Target, ATP synthase subunit delta from Candidatus Kuenenbacteria: MNKYEQIKILAAALYGAARDKKQAELEKVVDNFGLHLKGKKLMSLLPEILNELERIYFEDKNIAAVQVISKNKLNDEQLAEIIRLVQNKSGKSARLRQCQDDELIGGTIVRYEDKLLDLSIKNQLTSLKKQLANY

Starting nanobody, numbered sequentially along the chain: QVQLQESGGGLVQAGGSLRLSCAASGRTSGILLMGWFRQAPGTEREFVAAISWSSGTTYYADSVKGRFTISIDKAKNTVYLQMNSLKPEDTAVYYCAALYLFLGYVLGAYWGQGTQVTVSS

All structures and binding outcomes here were computed, and none has been tested by experiment.

## Trial 1: A109I

The first swap enlarged the binder's Ala109, a CDR3 residue resting against target Leu50. With A109I, affinity was predicted to increase, and the variant became the incumbent. Ile109 reached target Pro47 as well as Leu50. The pose also shifted, bringing binder Phe47 to target Ser44 and binder Asp62 into a salt bridge with target Lys41, so the gain may have reflected both wider nonpolar coverage and the new orientation.

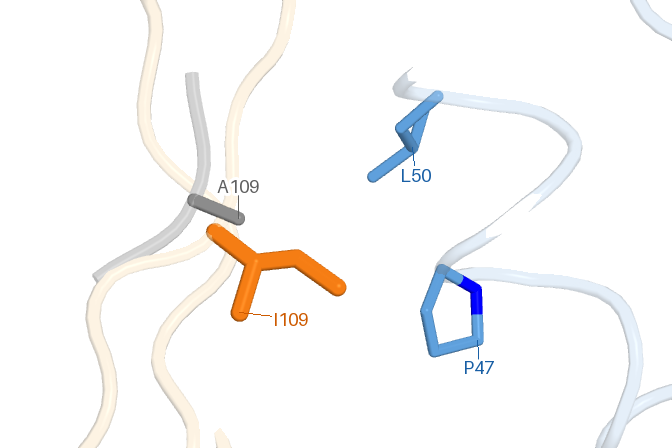
A109I by target Pro47 and Leu50, with the old binder laid onto the new pose (old side chain gray, new one orange, target residues blue). These views use one predicted model apiece and draw its polar contacts as dashes; the discussion ignores those that don't recur across predictions.

## Trial 2: S52I

In the binder's CDR2, S52I replaced a serine hydrogen-bonded to target Asp31. The variant behaved in the model as a severely compromised binder and was dropped. It could not be placed reliably on the target. Isoleucine has no hydroxyl to offer a carboxylate, and its branched bulk probably fitted poorly beside one.

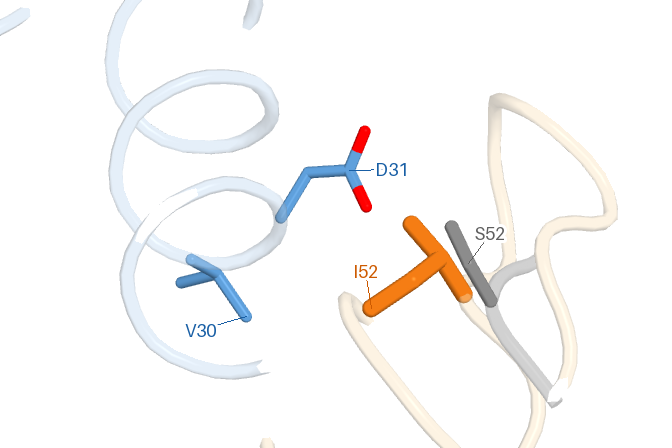
S52I beside target Val30 and Asp31.

## Trial 3: S29F/S52M/I109A

This trial changed binder Ser29 in CDR1, whose backbone bonded to target Gln23; Ser52, the partner of target Asp31; and Ile109, which covered target Pro47 and Leu50. S29F/S52M/I109A seemed to diminish predicted affinity greatly, and the incumbent stayed. No dependable pose emerged. Losing the Ser52 hydroxyl again was a plausible cause, though the three swaps were not separated.

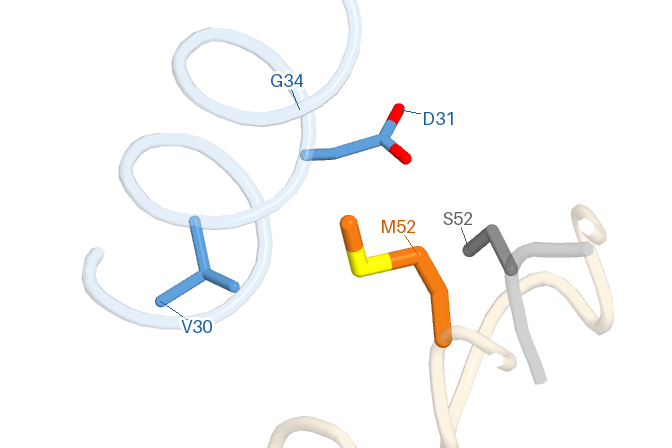
S52M near target Val30, Asp31 and Gly34.

## Trial 4: T58H/Y59E/Y105D

In the binder's CDR2, Thr58 grazed target Lys38, and Tyr59 lay across target Gly34, Leu35, Lys38 and Met43. In CDR3, Tyr105 met target Tyr15, Ala18, Arg19 and Tyr57. For T58H/Y59E/Y105D, the computed verdict was strongly unfavorable, and the variant was discarded. Its placement was too uncertain to read contacts from. Trading two broad aromatic rings for acids may have cost packing surface and put charge against nonpolar patches.

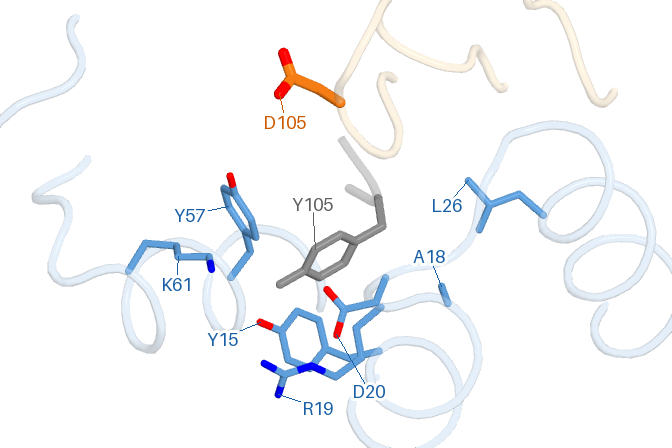
Y105D laid onto the earlier pose, with target Tyr15, Ala18, Arg19 and Tyr57 among the residues drawn.

## Trial 5: F102I

The binder's Phe102, in CDR3, made only glancing contact with target Glu54 and Arg95. The predicted effect of F102I on binding was positive, and it joined A109I in the incumbent. Ile102 merely brushed target Glu54, so the contacts did not explain the improvement.

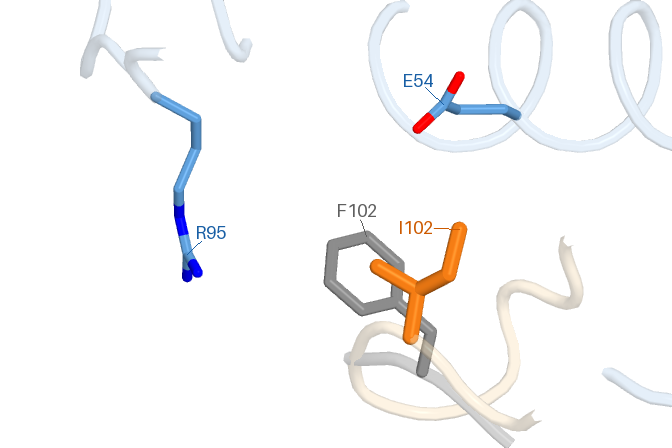
F102I with target Glu54 and Arg95.

## Trial 6: V106G

V106G removed a binder CDR3 side chain that leaned on target Glu54 and Tyr57. The variant's modelled grip was looser than the incumbent's, and it was set aside. Gly106 held no lasting contact. Binder Leu107 gained target Leu14, but binder Leu103 left target Tyr57 and binder Glu44 lost its salt bridge to target Lys3. In this version of the loop, glycine probably added flexibility without replacing the valine's packing.

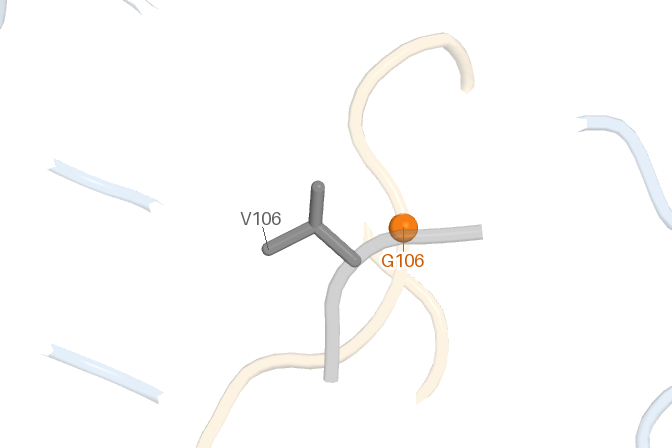
V106G with the old binder laid onto the new pose and no target residue near enough to draw.

## Trial 7: G108W

The binder's Gly108, in CDR3, lay just within reach of target Leu50. With G108W, affinity was expected to decrease, so glycine stayed. Trp108 hydrogen-bonded to target Glu54 and pressed against Arg97, but binder Ser29, Leu99 and Leu103 lost target Gln23, Val30 and Tyr57, respectively. Accommodating the large ring apparently cost more elsewhere than it earned locally.

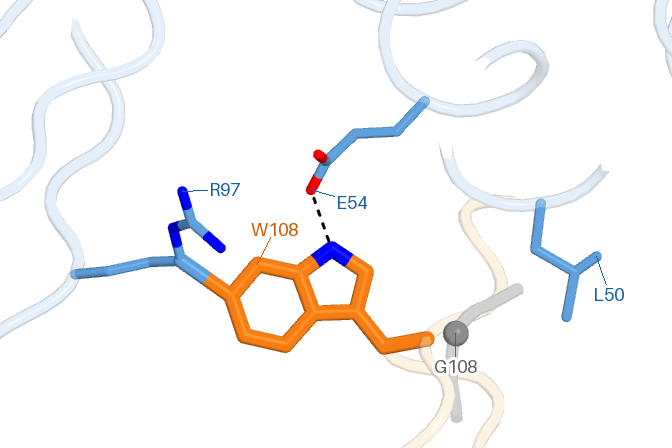
G108W among target Leu50, Glu54 and Arg97.

## Trial 8: Y59L

The binder's Tyr59 covered target Gly34, Leu35, Lys38 and Met43 and hydrogen-bonded to the backbone of target Asp31. Variant Y59L behaved in the model as the incumbent's equivalent and was not kept. Leucine preserved the packing without the hydrogen bond, while binder Asp62 gained a salt bridge to target Lys38. Nonpolar coverage therefore seemed more important here than the hydroxyl.

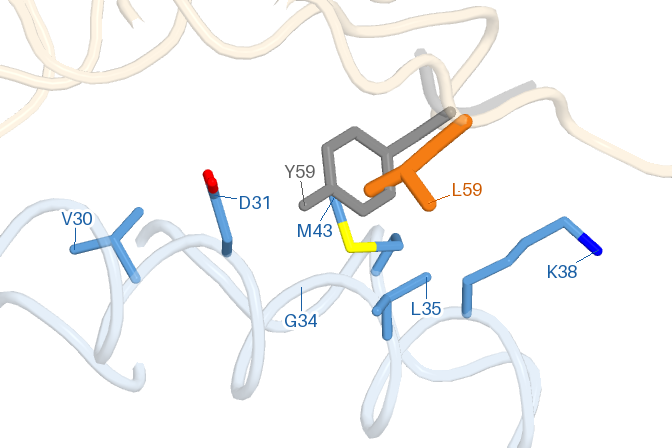
Y59L against target Asp31, Gly34, Leu35, Lys38 and Met43.

## Trial 9: I31Q/S54K/L107I

On the binder, Ile31 in CDR1 had no stable partner, Ser54 in CDR2 skimmed target Glu27, and Leu107 in CDR3 sat on target Leu50 and Leu53. I31Q/S54K/L107I seemed to leave predicted affinity intact, and the incumbent stood. Lys54 formed a salt bridge with target Glu27, which Gln31 grazed, and Ile107 kept both leucine contacts. Losses elsewhere, including binder Leu99 from target Val30, may have offset the new charge pair.

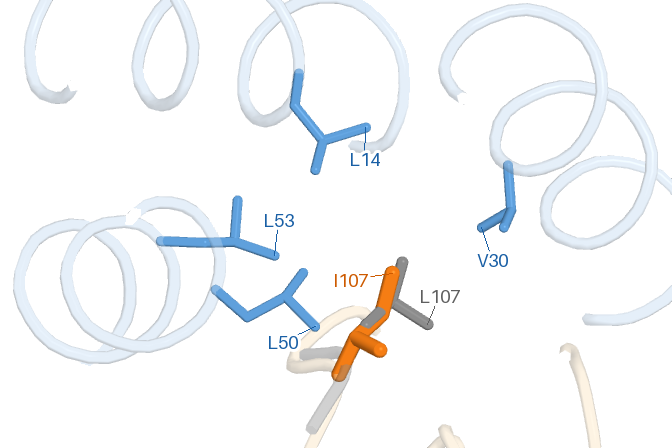
L107I with target Leu14, Val30, Leu50 and Leu53.

## Trial 10: Y105F

The binder's Tyr105 nestled among target Tyr15, Ala18, Arg19, Asp20, Leu26 and Tyr57, with a hydrogen bond to target Lys61. For Y105F, the computed verdict was neutral, and tyrosine remained. Phenylalanine kept the same packing and lost the hydrogen bond, suggesting that the hydroxyl added little, as is common when water can take its place.

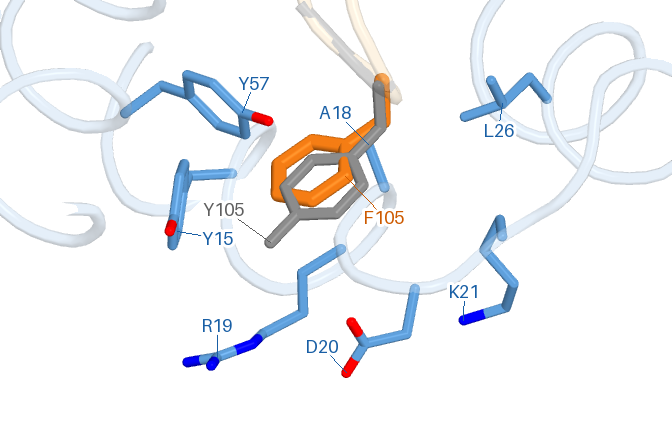
Y105F among target Tyr15, Ala18, Arg19, Asp20, Leu26 and Tyr57.

## Trial 11: Y105F/V106P/L107N

Three neighbors in the binder's CDR3 changed: Tyr105 at the patch around target Tyr15, Val106 on target Glu54 and Tyr57, and Leu107 on target Leu50 and Leu53. The predicted effect of Y105F/V106P/L107N was negative, and none was carried forward. Phe105 and Pro106 made no persistent contact, and Asn107 only brushed target Glu54. Since Y105F alone was neutral, the likelier causes were a polar amide at a hydrophobic site, proline's constraint on this loop, or both.

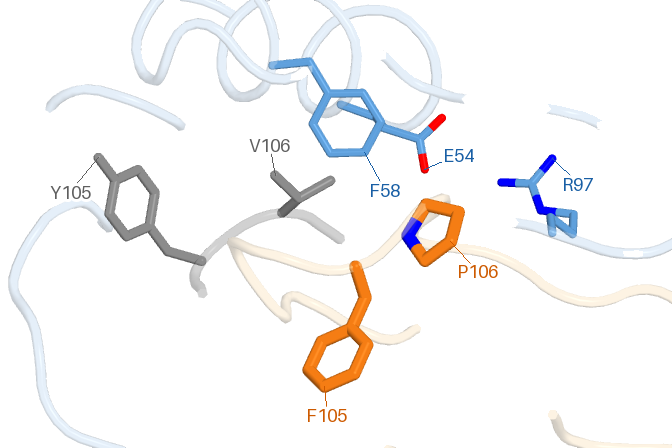
Y105F and V106P with target Glu54, Phe58 and Arg97, the old binder laid onto the new pose.

## Trial 12: S52M/Y105F/V106D

These swaps altered binder Ser52, bonded to target Asp31, along with Tyr105 and Val106, which both touched target Tyr57 among other residues. The S52M/Y105F/V106D variant's modelled grip was far looser, and it was dropped. In a shifted pose, Met52 lay against target Val30 and Asp31, and both serine hydrogen bonds to Asp31, from binder positions 52 and 55, were gone. Phe105 left its patch, while Asp106 paired with target Arg95. That salt bridge apparently could not compensate for disruption in two loops.

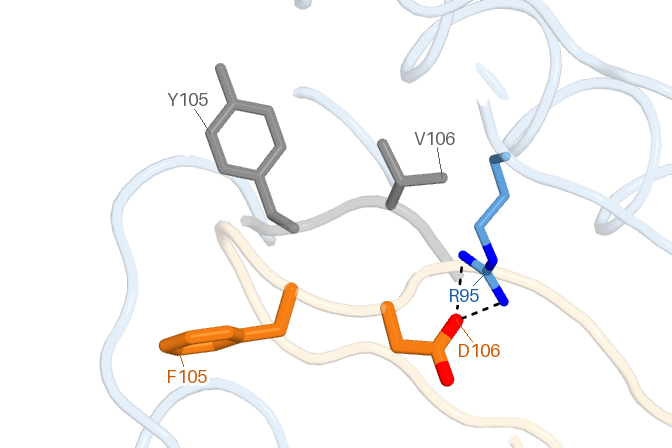
Y105F and V106D with target Arg95, the old binder laid onto the new pose.

## Trial 13: L101P/I102P/V106G

In the binder's CDR3, Leu101 contacted target Gln23 and Leu26, Ile102 grazed target Glu54, and Val106 rested on target Glu54 and Tyr57. With L101P/I102P/V106G, affinity was predicted to increase, making this the incumbent.

The pose shifted. Pro101 kept target Leu26, Pro102 met target Tyr57, and Gly106 formed a backbone-to-backbone hydrogen bond with target Lys21. Binder Leu32, Leu33 and Phe37 gained target Leu26, Val30 and Leu46, respectively. V106G alone had been unfavorable, so the prolines may have set a loop shape in which glycine could be accommodated, though no single swap could be credited.

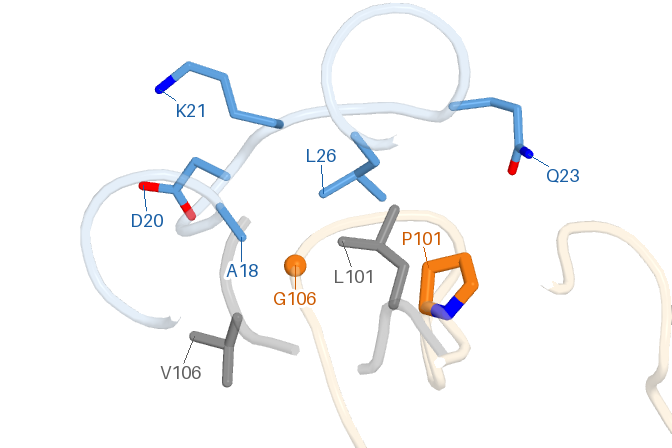
V106G and L101P with target Ala18, Asp20, Lys21, Gln23 and Leu26, the old binder laid onto the new pose.

## Trial 14: L107D

The binder's Leu107 now occupied a hydrophobic cluster of target Leu14, Ala18, Val30 and Leu53. Variant L107D behaved in the model as a much weaker binder and was rejected. Asp107 only skimmed target Tyr57 and Arg95, the pose moved, and the bond from binder Gly106 to target Lys21 disappeared. Burying a carboxylate among nonpolar groups is costly, which probably drove the loop away.

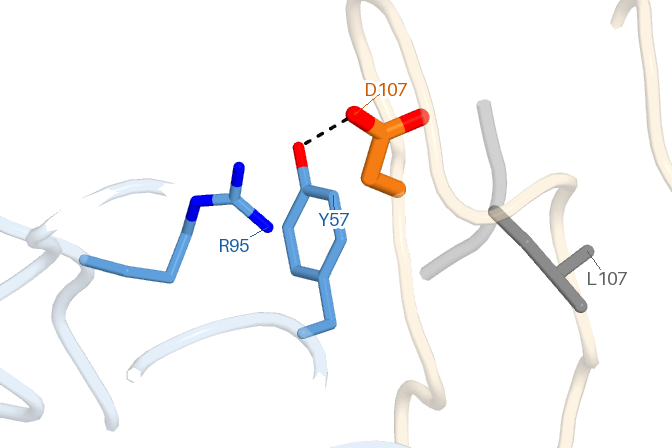
L107D with target Tyr57 and Arg95, the old binder laid onto the new pose.

## Trial 15: T57N/L99F/G106R

On the binder, Thr57 in CDR2 lightly touched target Leu35, Leu99 in CDR3 bridged target Val30 and Leu50, and Gly106 bonded to target Lys21. T57N/L99F/G106R seemed to diminish predicted affinity sharply, and the incumbent held. In an altered pose, Asn57 grazed target Asp31, Phe99 exchanged target Val30 for Leu53, and Arg106 found no regular partner. Binder Phe37 lost target Leu46 and Leu50, suggesting that added bulk had displaced the framework.

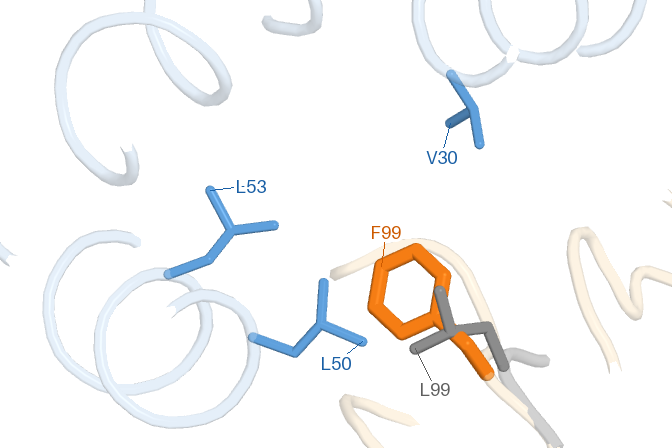
L99F with target Val30, Leu50 and Leu53, the old binder laid onto the new pose.

## Trial 16: I109A

The binder's Ile109 lay against target Leu50 and Glu54, its backbone bonded to target Arg95. For the reversion I109A, the computed verdict was neutral, and isoleucine stayed. Alanine retained target Leu50 and binder Trp111 picked up target Pro47, although binder Ser55 lost its bond to target Asp31. Isoleucine's earlier advantage probably depended on the earlier pose, in which it had reached target Pro47.

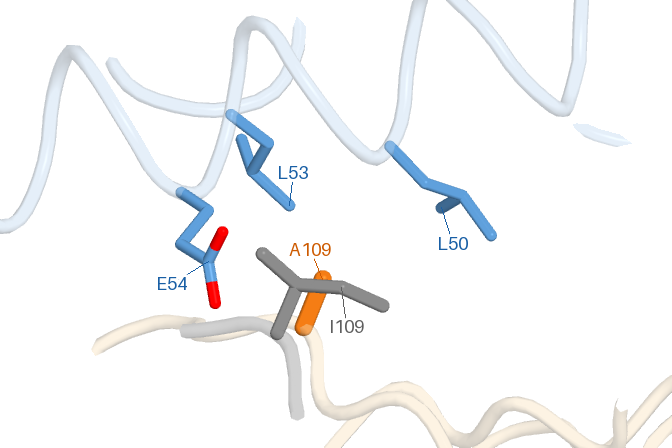
I109A beside target Leu50, Leu53 and Glu54.

## Trial 17: L99F

This time binder Leu99, spanning target Val30 and Leu50, changed alone. The predicted effect of L99F was strongly negative, and leucine was retained. Phe99 kept only target Leu50, and the pose shifted, pulling binder Phe37 off target Leu50 and binder Phe47 off target Leu46 and Pro47. The ring was probably too bulky for this site, and could by itself have accounted for the loss in trial 15.

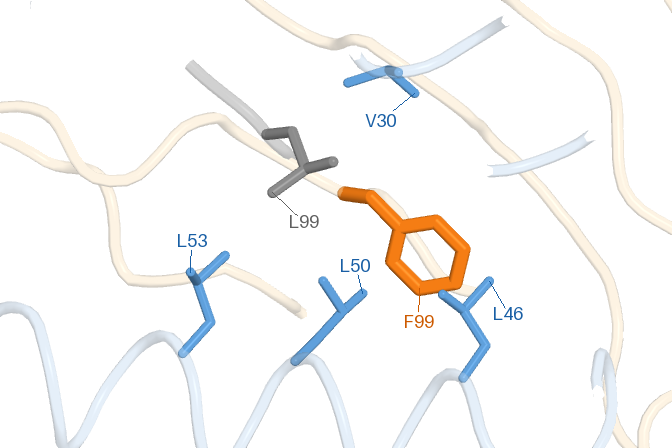
L99F among target Val30, Leu46, Leu50 and Leu53.

## Trial 18: G106P

The binder's Gly106 shared a backbone hydrogen bond with target Lys21. The G106P variant's modelled grip was about as tight as before, and the incumbent remained. Proline, which lacks a backbone NH, lost that bond but settled against target Tyr15, Ala18 and Arg19, while binder Tyr105 moved from target Asp20 to Tyr57, Asp60 and Lys61. The new packing apparently balanced the losses.

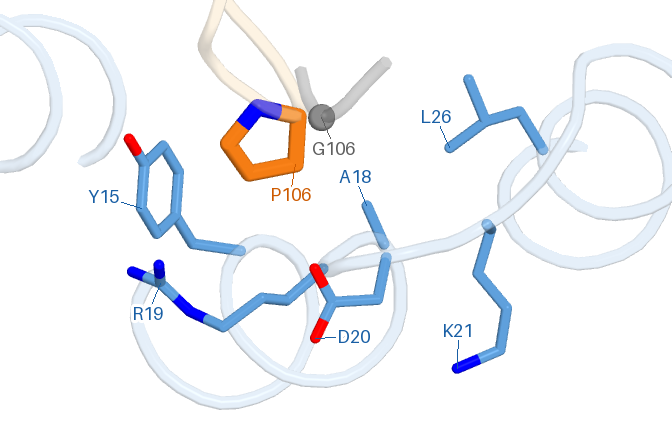
G106P near target Tyr15, Ala18, Arg19 and Lys21.

## The final design and what the target wants

The best design came from trial 13 and differed from the start by L101P/F102P/V106G/A109I. It was predicted to bind far better than the starting nanobody, with moderate confidence in the modelled interface.

Final sequence: QVQLQESGGGLVQAGGSLRLSCAASGRTSGILLMGWFRQAPGTEREFVAAISWSSGTTYYADSVKGRFTISIDKAKNTVYLQMNSLKPEDTAVYYCAALYPPLGYGLGIYWGQGTQVTVSS

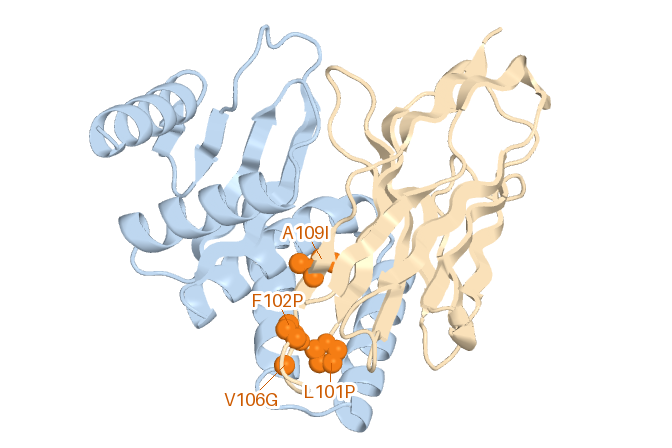
The final complex, with the target pale blue, the binder pale orange and side chains that differ from the start as orange spheres.

The predictions favored a closely fitted hydrophobic face against the target's helices. Binder Leu99 spanned target Val30 and Leu50, and binder position 107 suited an aliphatic side chain, ending among target Leu14, Ala18, Val30 and Leu53. The binder's Leu32, Leu33, Phe37, Phe47 and Trp111 extended this face but were never varied. In CDR2, the predictions favored a small hydrogen-bond donor at 52, joining Ser55 on target Asp31, and accepted tyrosine or leucine at 59. In CDR3, they favored prolines at 101 and 102 together with glycine or proline at 106, after which isoleucine or alanine served at 109.

The changes to avoid in the binder, on these predictions, were bulky nonpolar residues at 52, phenylalanine at 99, tryptophan at 108 and an acid at 107. Asparagine at 107 and acids at 59 and 105 were also suspect, though tried only in combinations. New salt bridges and hydrogen bonds did not reliably improve predicted binding when existing packing was lost along the way.